An arginine on one strand of bacterial mannose-1-phosphate guanylyltransferase 1 is the landmark of this site. In the starting design, a nanobody, it meets a glutamate, two tyrosines and the backbone of the CDR3 loop. All structures and outcomes here are computer predictions, untested by experiment.

Target: MESSQNGIYLEVGKRPWGEYYVLQDEEYFKLKKIVVNPGQRLSYQYHFKRQEFWTVVKGNAVVTLEGEEHLLGYGESIFIPREAKHRIENRSSETLEFVEVQTGSYFGEDDIVRIEDDYQRD

Starting nanobody: QVQLVESGGGLVQAGGSLRLSCAVSGRTSSIYQMGWFRQAPGKEREFVATISVKRGITLYADSVKGRFTISRDTAKNMVFLQMNSLKIEDTALYYCAVEVRLSDSEYDDDDYERYWGQGTQVTVSS

Structure prediction before any mutation:
């Protein structure tokens, strides 16, 4: 029973860059907590049918939004509009944790355009 | 793992049409999205269009909406880009790309690999 082993989470995933924890998965929104290991970053991407709201709950984030960097600390938030290119990065030696709320008409992974090359995955 | 071979590029007059093809071979069962990117001299590679394997959802860059159409042939593992009303600014090296899932999770946006073809040149003349 993965749900009972995960406590309140619907799914927990571990990756080389960190971890994700799914809290809610509804037709009208999704809620995840994402943990980014020191020195790691996620893909630079955008999506057409959903928007995202990110709030830092531990550590410090560098968020690139449409090519501009935004520094976020504990309790600070940023809005990711539909079609806006975005990436989050942990440039520190401490763990970064943030909460992501997704809202929109469609949340499938096939709505995502990934811009940055997977230079480890190419 | 996955091999991509583009074809169909060439020289065409502005206002004309071309159809690009990409044959995909190798371990194709994990492919969930296929598409086209392009790169003009001195510019960054940019997104053109994608189509998803499971649902057939198409996405287009604003610069090509209404002029380009992406489609695929599931039986032959091919993806196509029909380019109509071509403009001089469409001149670029066009790359076929596919994305494969590393796991079955739909919650990890970074759980993918992307494979690229060698590119096919499209040159639009006045």

Numbering is sequential along each chain, with no antibody scheme. Substitutions are always in the binder, and each variant is built on and compared with the running best, initially the starting design.

Q: In CDR3, binder E99 and D108 form salt bridges with target R114 and R15 respectively, while binder Y112 rests against target R114 and R121. Could E99→Q, D108→N and Y112→Q give a tighter hold?

A: No, the predicted hold is far looser, with no reliable pose. Neutralizing two acids that face arginines probably hurts.

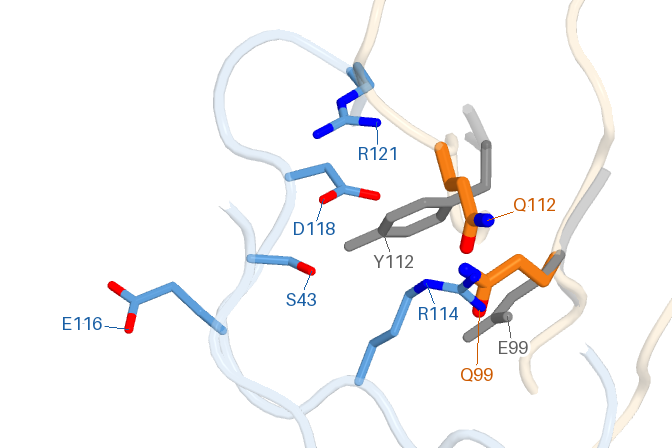
Y112→Q and E99→Q on the earlier pose near target R114 and R121, with old side chains gray, new ones orange and target residues blue. Here and below, any dashes link polar atoms that lie close in one sampled model; the description keeps to bonds found in a majority of the models.

Q: Binder E106 grazes target E109, binder D109 pairs with target R50, and binder R114 hydrogen-bonds to the backbone of its namesake, target R114. Do E106→T, D109→P and R114→K weaken or strengthen the association?

A: They weaken it sharply in the prediction. With no dependable pose, the cause is unclear.

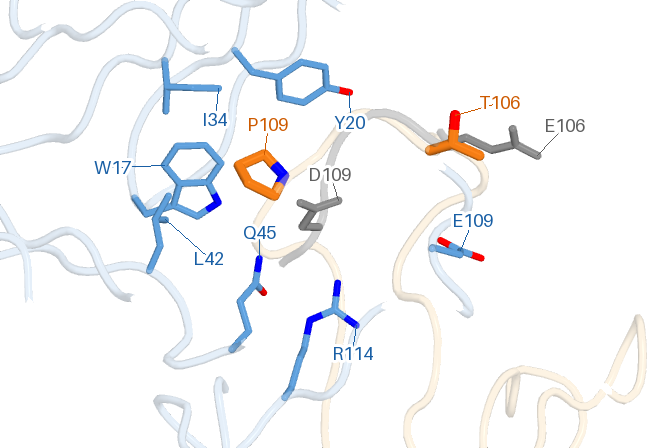
D109→P and E106→T with target W17, Y20, L42 and E109.

Q: Binder Y107 lies across target E11, Y20 and V22 and hydrogen-bonds to target D25, while binder E99 and Y112 meet target R114. How would E99→K, Y107→F and Y112→S fare?

A: Likely far worse, and the binder cannot be placed with confidence. Lysine facing an arginine is a plausible liability.

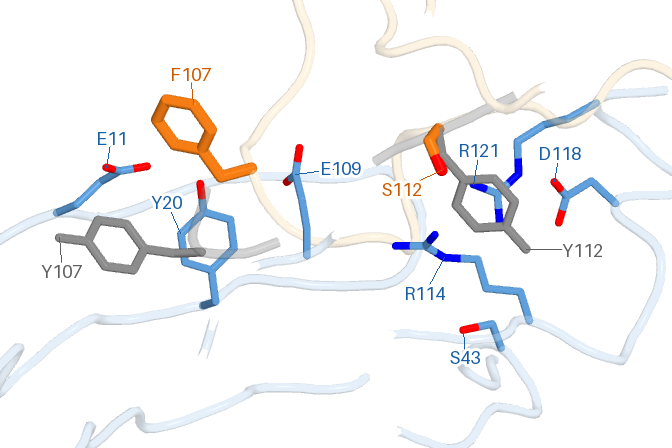
Y107→F and Y112→S on the earlier pose near target E11, Y20 and R114.

Q: Binder Y107 covers target Y20 and V22, and binder Y112 and R114 both lean on target R114. Could Y107→I, Y112→K and R114→W tighten the hold?

A: No, the modelled hold is much looser and the pose uncertain. Lysine at 112 may be repelled by the target's arginines.

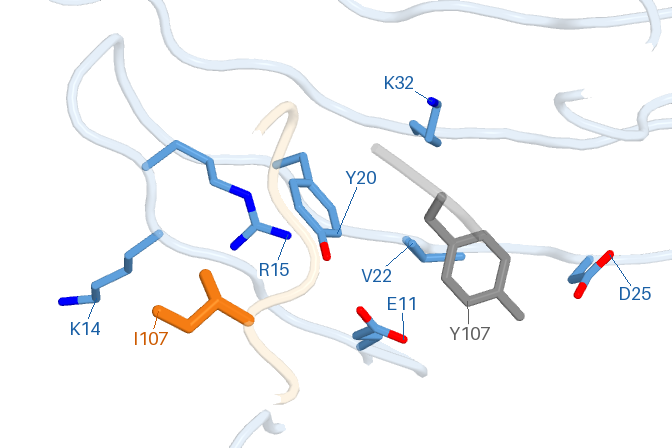
Y107→I on the earlier pose near target Y20, V22 and D25.

Q: Binder S52, in CDR2, hydrogen-bonds to target D110, while binder D109 and R114 bond to the backbone of target R114. Do S52→R, D109→Y and R114→H weaken or strengthen the association?

A: They are predicted to weaken it greatly, leaving no convincing pose. Arginine and tyrosine may be too bulky here.

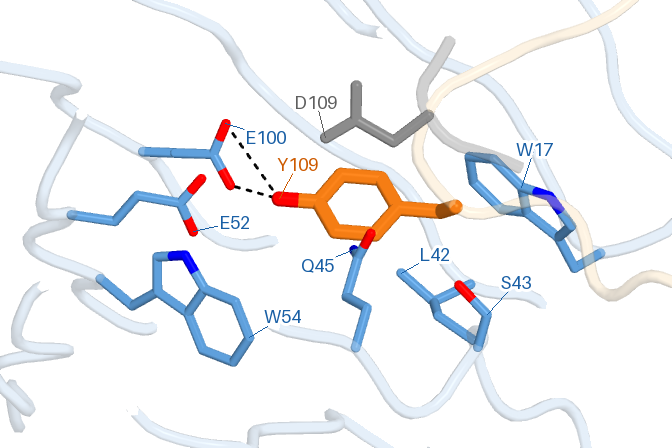
D109→Y with target W17, L42 and E52.

Q: Binder L59, in CDR2, touches target F48 and D111, binder D109 pairs with target R50, and binder Y112 touches target R121. How would L59→D, D109→G and Y112→W fare?

A: Likely much worse, with no settled placement. Aspartate at 59 would face a ring and another acid, probably a poor match.

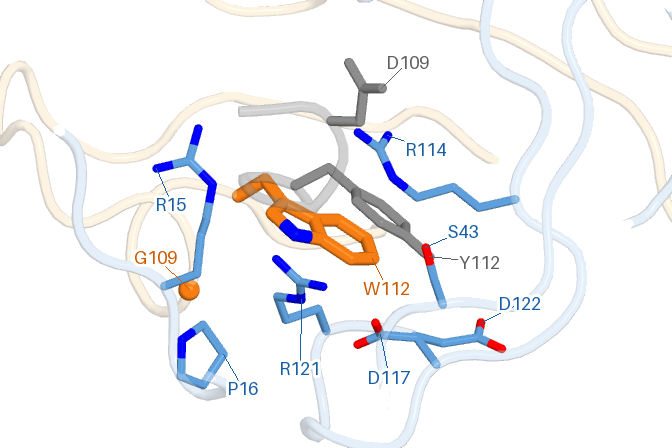
Y112→W and D109→G with target R15, R114 and R121.

Q: Two binder serines make hydrogen bonds, S52 to target D110 and S105 to target E11 and Y20. Could S52→V and S105→N give a tighter hold?

A: No, a far looser one is expected, and the pose is unreliable. Valine cannot make serine's bond, and asparagine may overreach.

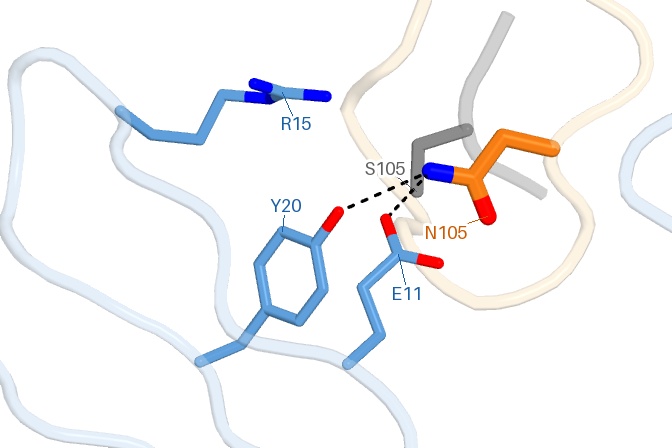
S105→N with target E11, R15 and Y20.

Q: Binder E106 brushes target E109, binder D108 pairs with target R15, and binder Y112 meets target R114 and R121. Do E106→S, D108→H and Y112→R weaken or strengthen the association?

A: They weaken it heavily in the model, which finds no trustworthy pose. Losing acids and adding an arginine probably suits this arginine-rich surface badly.

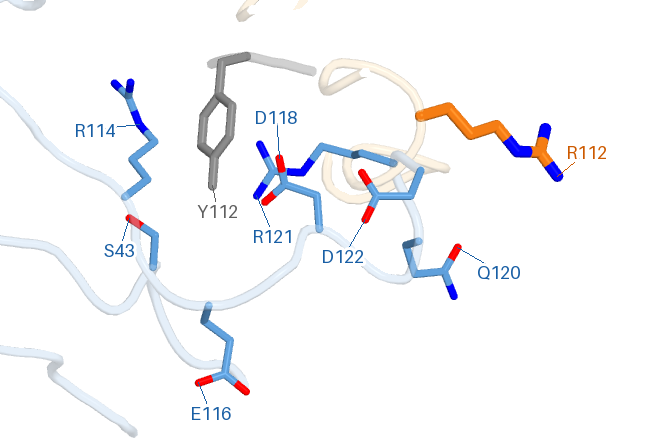
Y112→R on the earlier pose near target R114 and R121.

Q: Binder Y32, in CDR1, touches target E109 and hydrogen-bonds to target R114. Binder D109 pairs with target R50 but sits near the like charge of target E52, and binder E113 skims target R121. How would Y32→F, D109→P and E113→I fare?

A: Likely better, and this variant becomes the running best. Binder F32 keeps touching target E109 but loses the hydrogen bond. Binder P109 nestles against target W17, Y20, I34 and L42, and binder I113 against target Y119.

Proline's nonpolar ring plausibly suits that greasy patch better than an acid with mixed charges nearby. Still, D109→P also appeared in an earlier losing variant, so its companions matter and it cannot take sole credit.

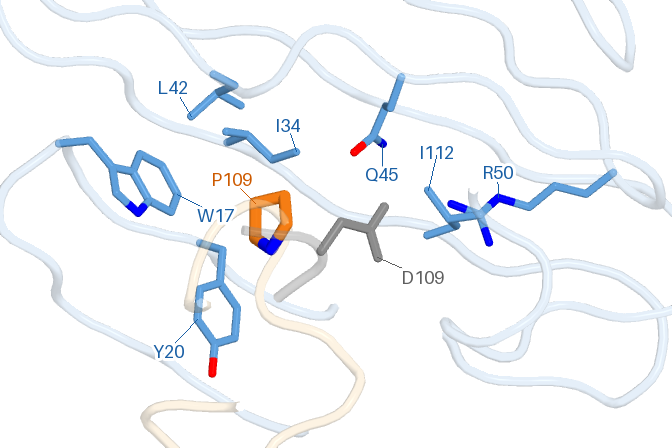
D109→P with target W17, Y20, I34 and L42.

Q: Binder Q33 touches target D110, binder R101 forms a salt bridge with target E109, and binder I113 rests on target Y119. Could Q33→S, R101→P and I113→D tighten the hold?

A: No, the predicted hold is looser. None of the new residues keeps a stable contact, and binder P109 loses target W17, Y20 and I34, suggesting that CDR3 shifts.

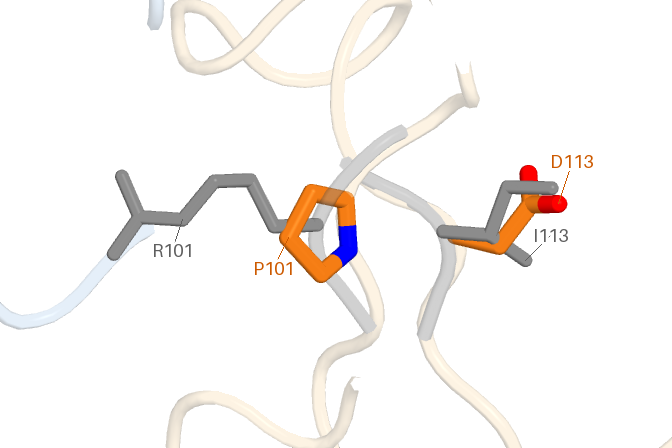
I113→D and R101→P, with the old binder overlaid on the new pose and no target residue close enough to draw.

Q: Binder L59 touches target F48, binder Y107 bonds to target D25, and binder I113 touches target Y119. Do L59→G, Y107→F and I113→V weaken or strengthen the association?

A: They are expected to weaken it greatly, and no clear pose emerges. Each removes atoms from a contacting side chain, perhaps leaving gaps.

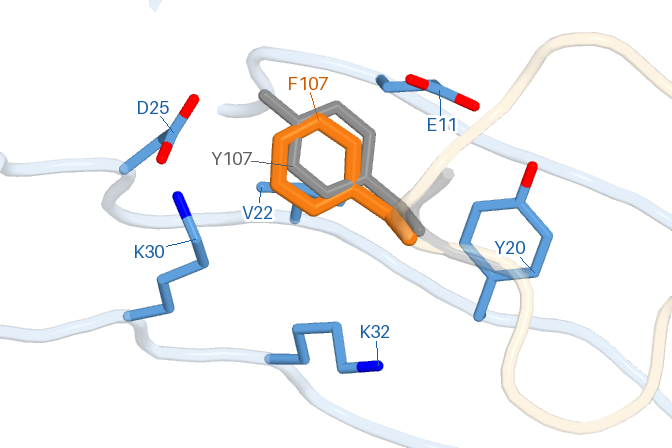
Y107→F with target Y20, V22 and D25.

Q: Binder R55, in CDR2, bonds to target Y106 and D110, binder L59 touches target F48, and binder R114 bonds to the backbone of target R114 and I115. How would R55→M, L59→I and R114→D fare?

A: Likely far worse, without a credible pose. Removing both arginines' hydrogen-bond donors may be responsible.

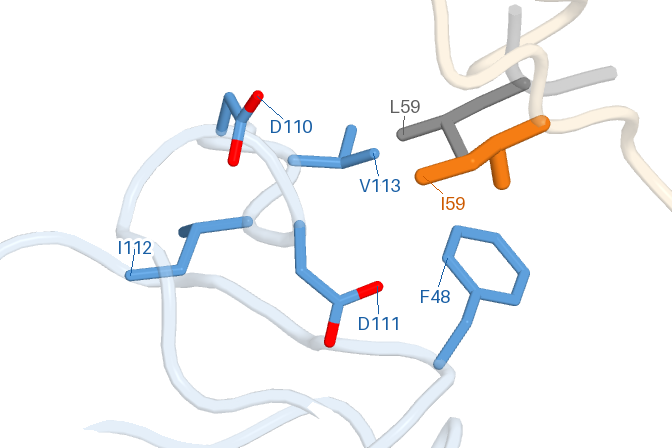
L59→I with target F48, D111 and V113.

Q: Binder S52 bonds to target D110, and binder R101 to target E109. The binder's own D110 touches target W17 and L42 and bonds to target S43. Could S52→H, R101→N and D110→Q give a tighter hold?

A: No, the computed hold is far looser and the placement doubtful. Crowding at 52 or the lost salt bridge at 101 could contribute.

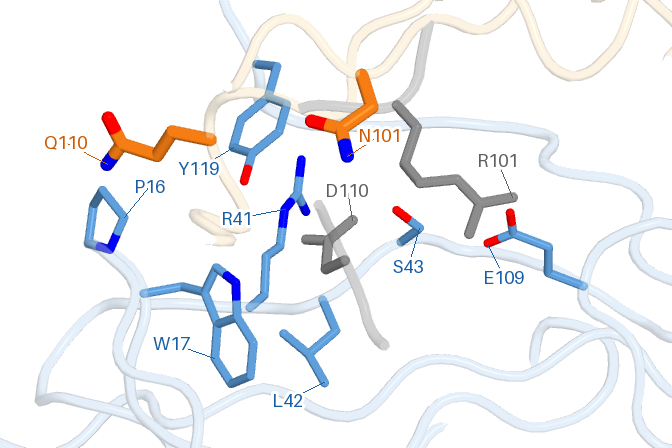
D110→Q and R101→N on the earlier pose near target W17, S43 and E109.

Q: Binder I57, in CDR2, rests on target Y106, and binder D108 touches target Y20 while pairing with target R15. Do I57→D and D108→S weaken or strengthen the association?

A: They weaken it markedly in the prediction, leaving the pose unresolved. Probably the forfeited nonpolar contact, the salt bridge or both matter.

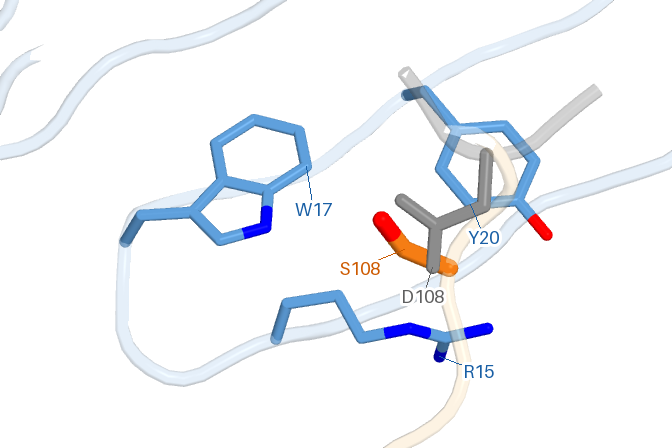
D108→S on the earlier pose near target R15, W17 and Y20.

Q: Binder D110 touches target W17 and L42 and bonds to target S43, while binder R114 bonds to the backbone of target R114 and I115. How would D110→N and R114→K fare?

A: Likely better, and both carry forward into a new running best. Binder N110 touches target L42 and bonds to the backbone of target S43, while binder K114 keeps the bond to target R114. The backbones of binder D108 and P109 gain hydrogen bonds to target E109 and R114, although P109 loses target W17 and Y20.

A neutral amide may be easier to bury than an acid, but the two substitutions cannot be separated.

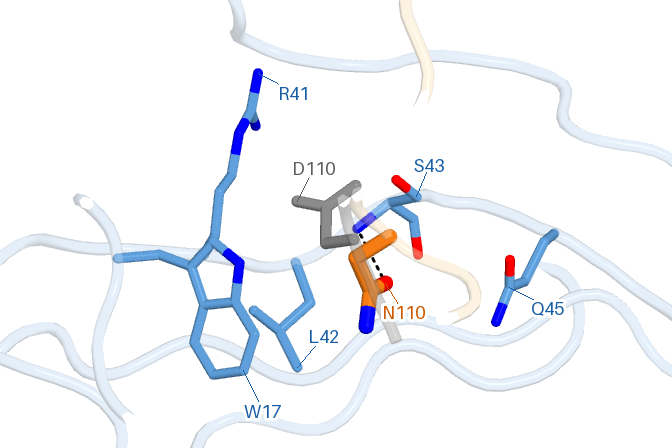
D110→N with target W17, L42 and S43.

Q: Binder D111 pairs with target R15 and bonds to target Y119, binder E106 grazes target K30 and E109, and binder Y107 spans target E11, Y20, V22 and D25. Could E106→D, Y107→M and D111→N tighten the hold?

A: Yes, the predicted hold is far tighter, making this the running best. Binder M107 lies along target E11, V22, D25, K30 and K32 and keeps its backbone bond to K32. Binder D106 hardly touches the target, and N111 has no lasting contact. Binder P109 regains target W17, Y20 and I34, while binder Q33 and S52 lose hydrogen bonds to target D110.

Flexible methionine may follow these strands better than tyrosine, or the phenylalanine and isoleucine tried earlier, though no variant isolates it.

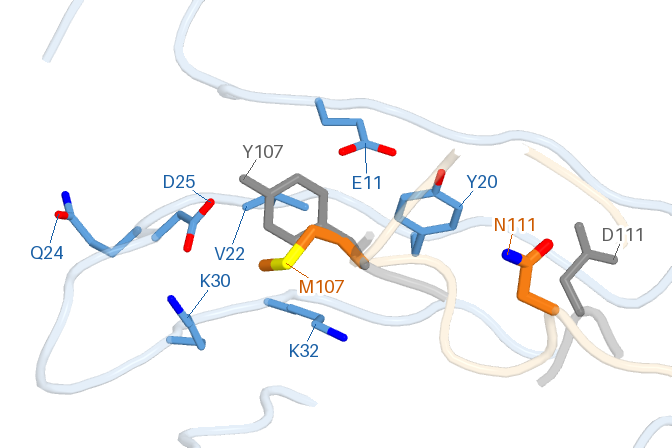
Y107→M and D111→N with target E11, V22, K30 and K32.

Q: Binder S52 sits against target D110, and binder L102 against target Y119. Do S52→K and L102→F weaken or strengthen the association?

A: They are predicted to weaken it severely, with no secure pose. Every replacement tried at 52 is larger than serine, so space may be tight, though none came alone.

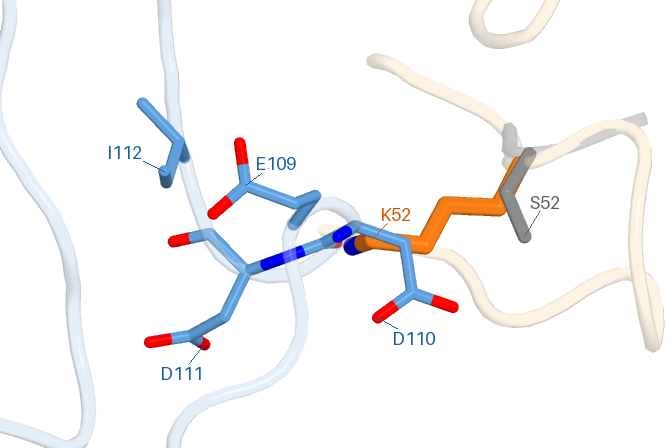
S52→K on the earlier pose near target E109, D110 and D111.

The best design overall carries Y32→F, E106→D, Y107→M, D109→P, D110→N, D111→N, E113→I and R114→K. It is predicted to bind far better than the start, with a confidently modelled interface.

Final nanobody: QVQLVESGGGLVQAGGSLRLSCAVSGRTSSIFQMGWFRQAPGKEREFVATISVKRGITLYADSVKGRFTISRDTAKNMVFLQMNSLKIEDTALYYCAVEVRLSDSDMDPNNYIKYWGQGTQVTVSS

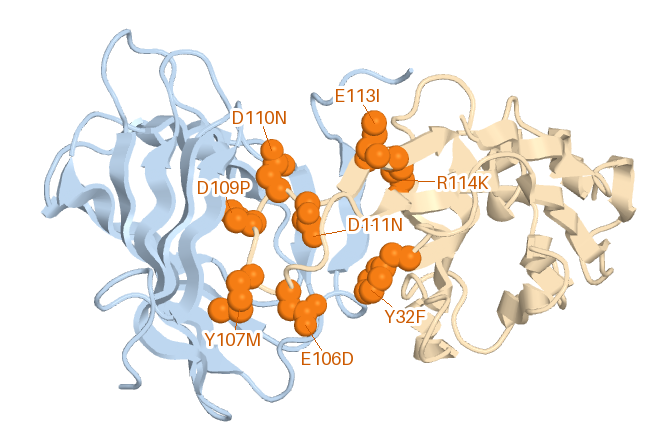
The final complex, target pale blue and binder pale orange, with side chains that differ from the start as orange spheres.

So what does this target want? Substitutions came in groups, so the lessons are inferences. The predictions favor nonpolar contacts from CDR3: flexible M107 along target V22, K30 and K32, compact P109 against target W17, Y20, I34 and L42, and I113 on target Y119. Beside them, they favor neutral N110 and basic K114 bonding to the target's backbone.

They also favor keeping binder acids E99 and D108 opposite target R114 and R15, binder Y112 against target R114, and binder R55 opposite target D110. Small serines at binder 52 and 105 and leucine at 59 look worth preserving. On this computed evidence, avoid bulk at 52, acids at 57 and 59, and positive charge at 99 or 112, where the target's arginines lie close by.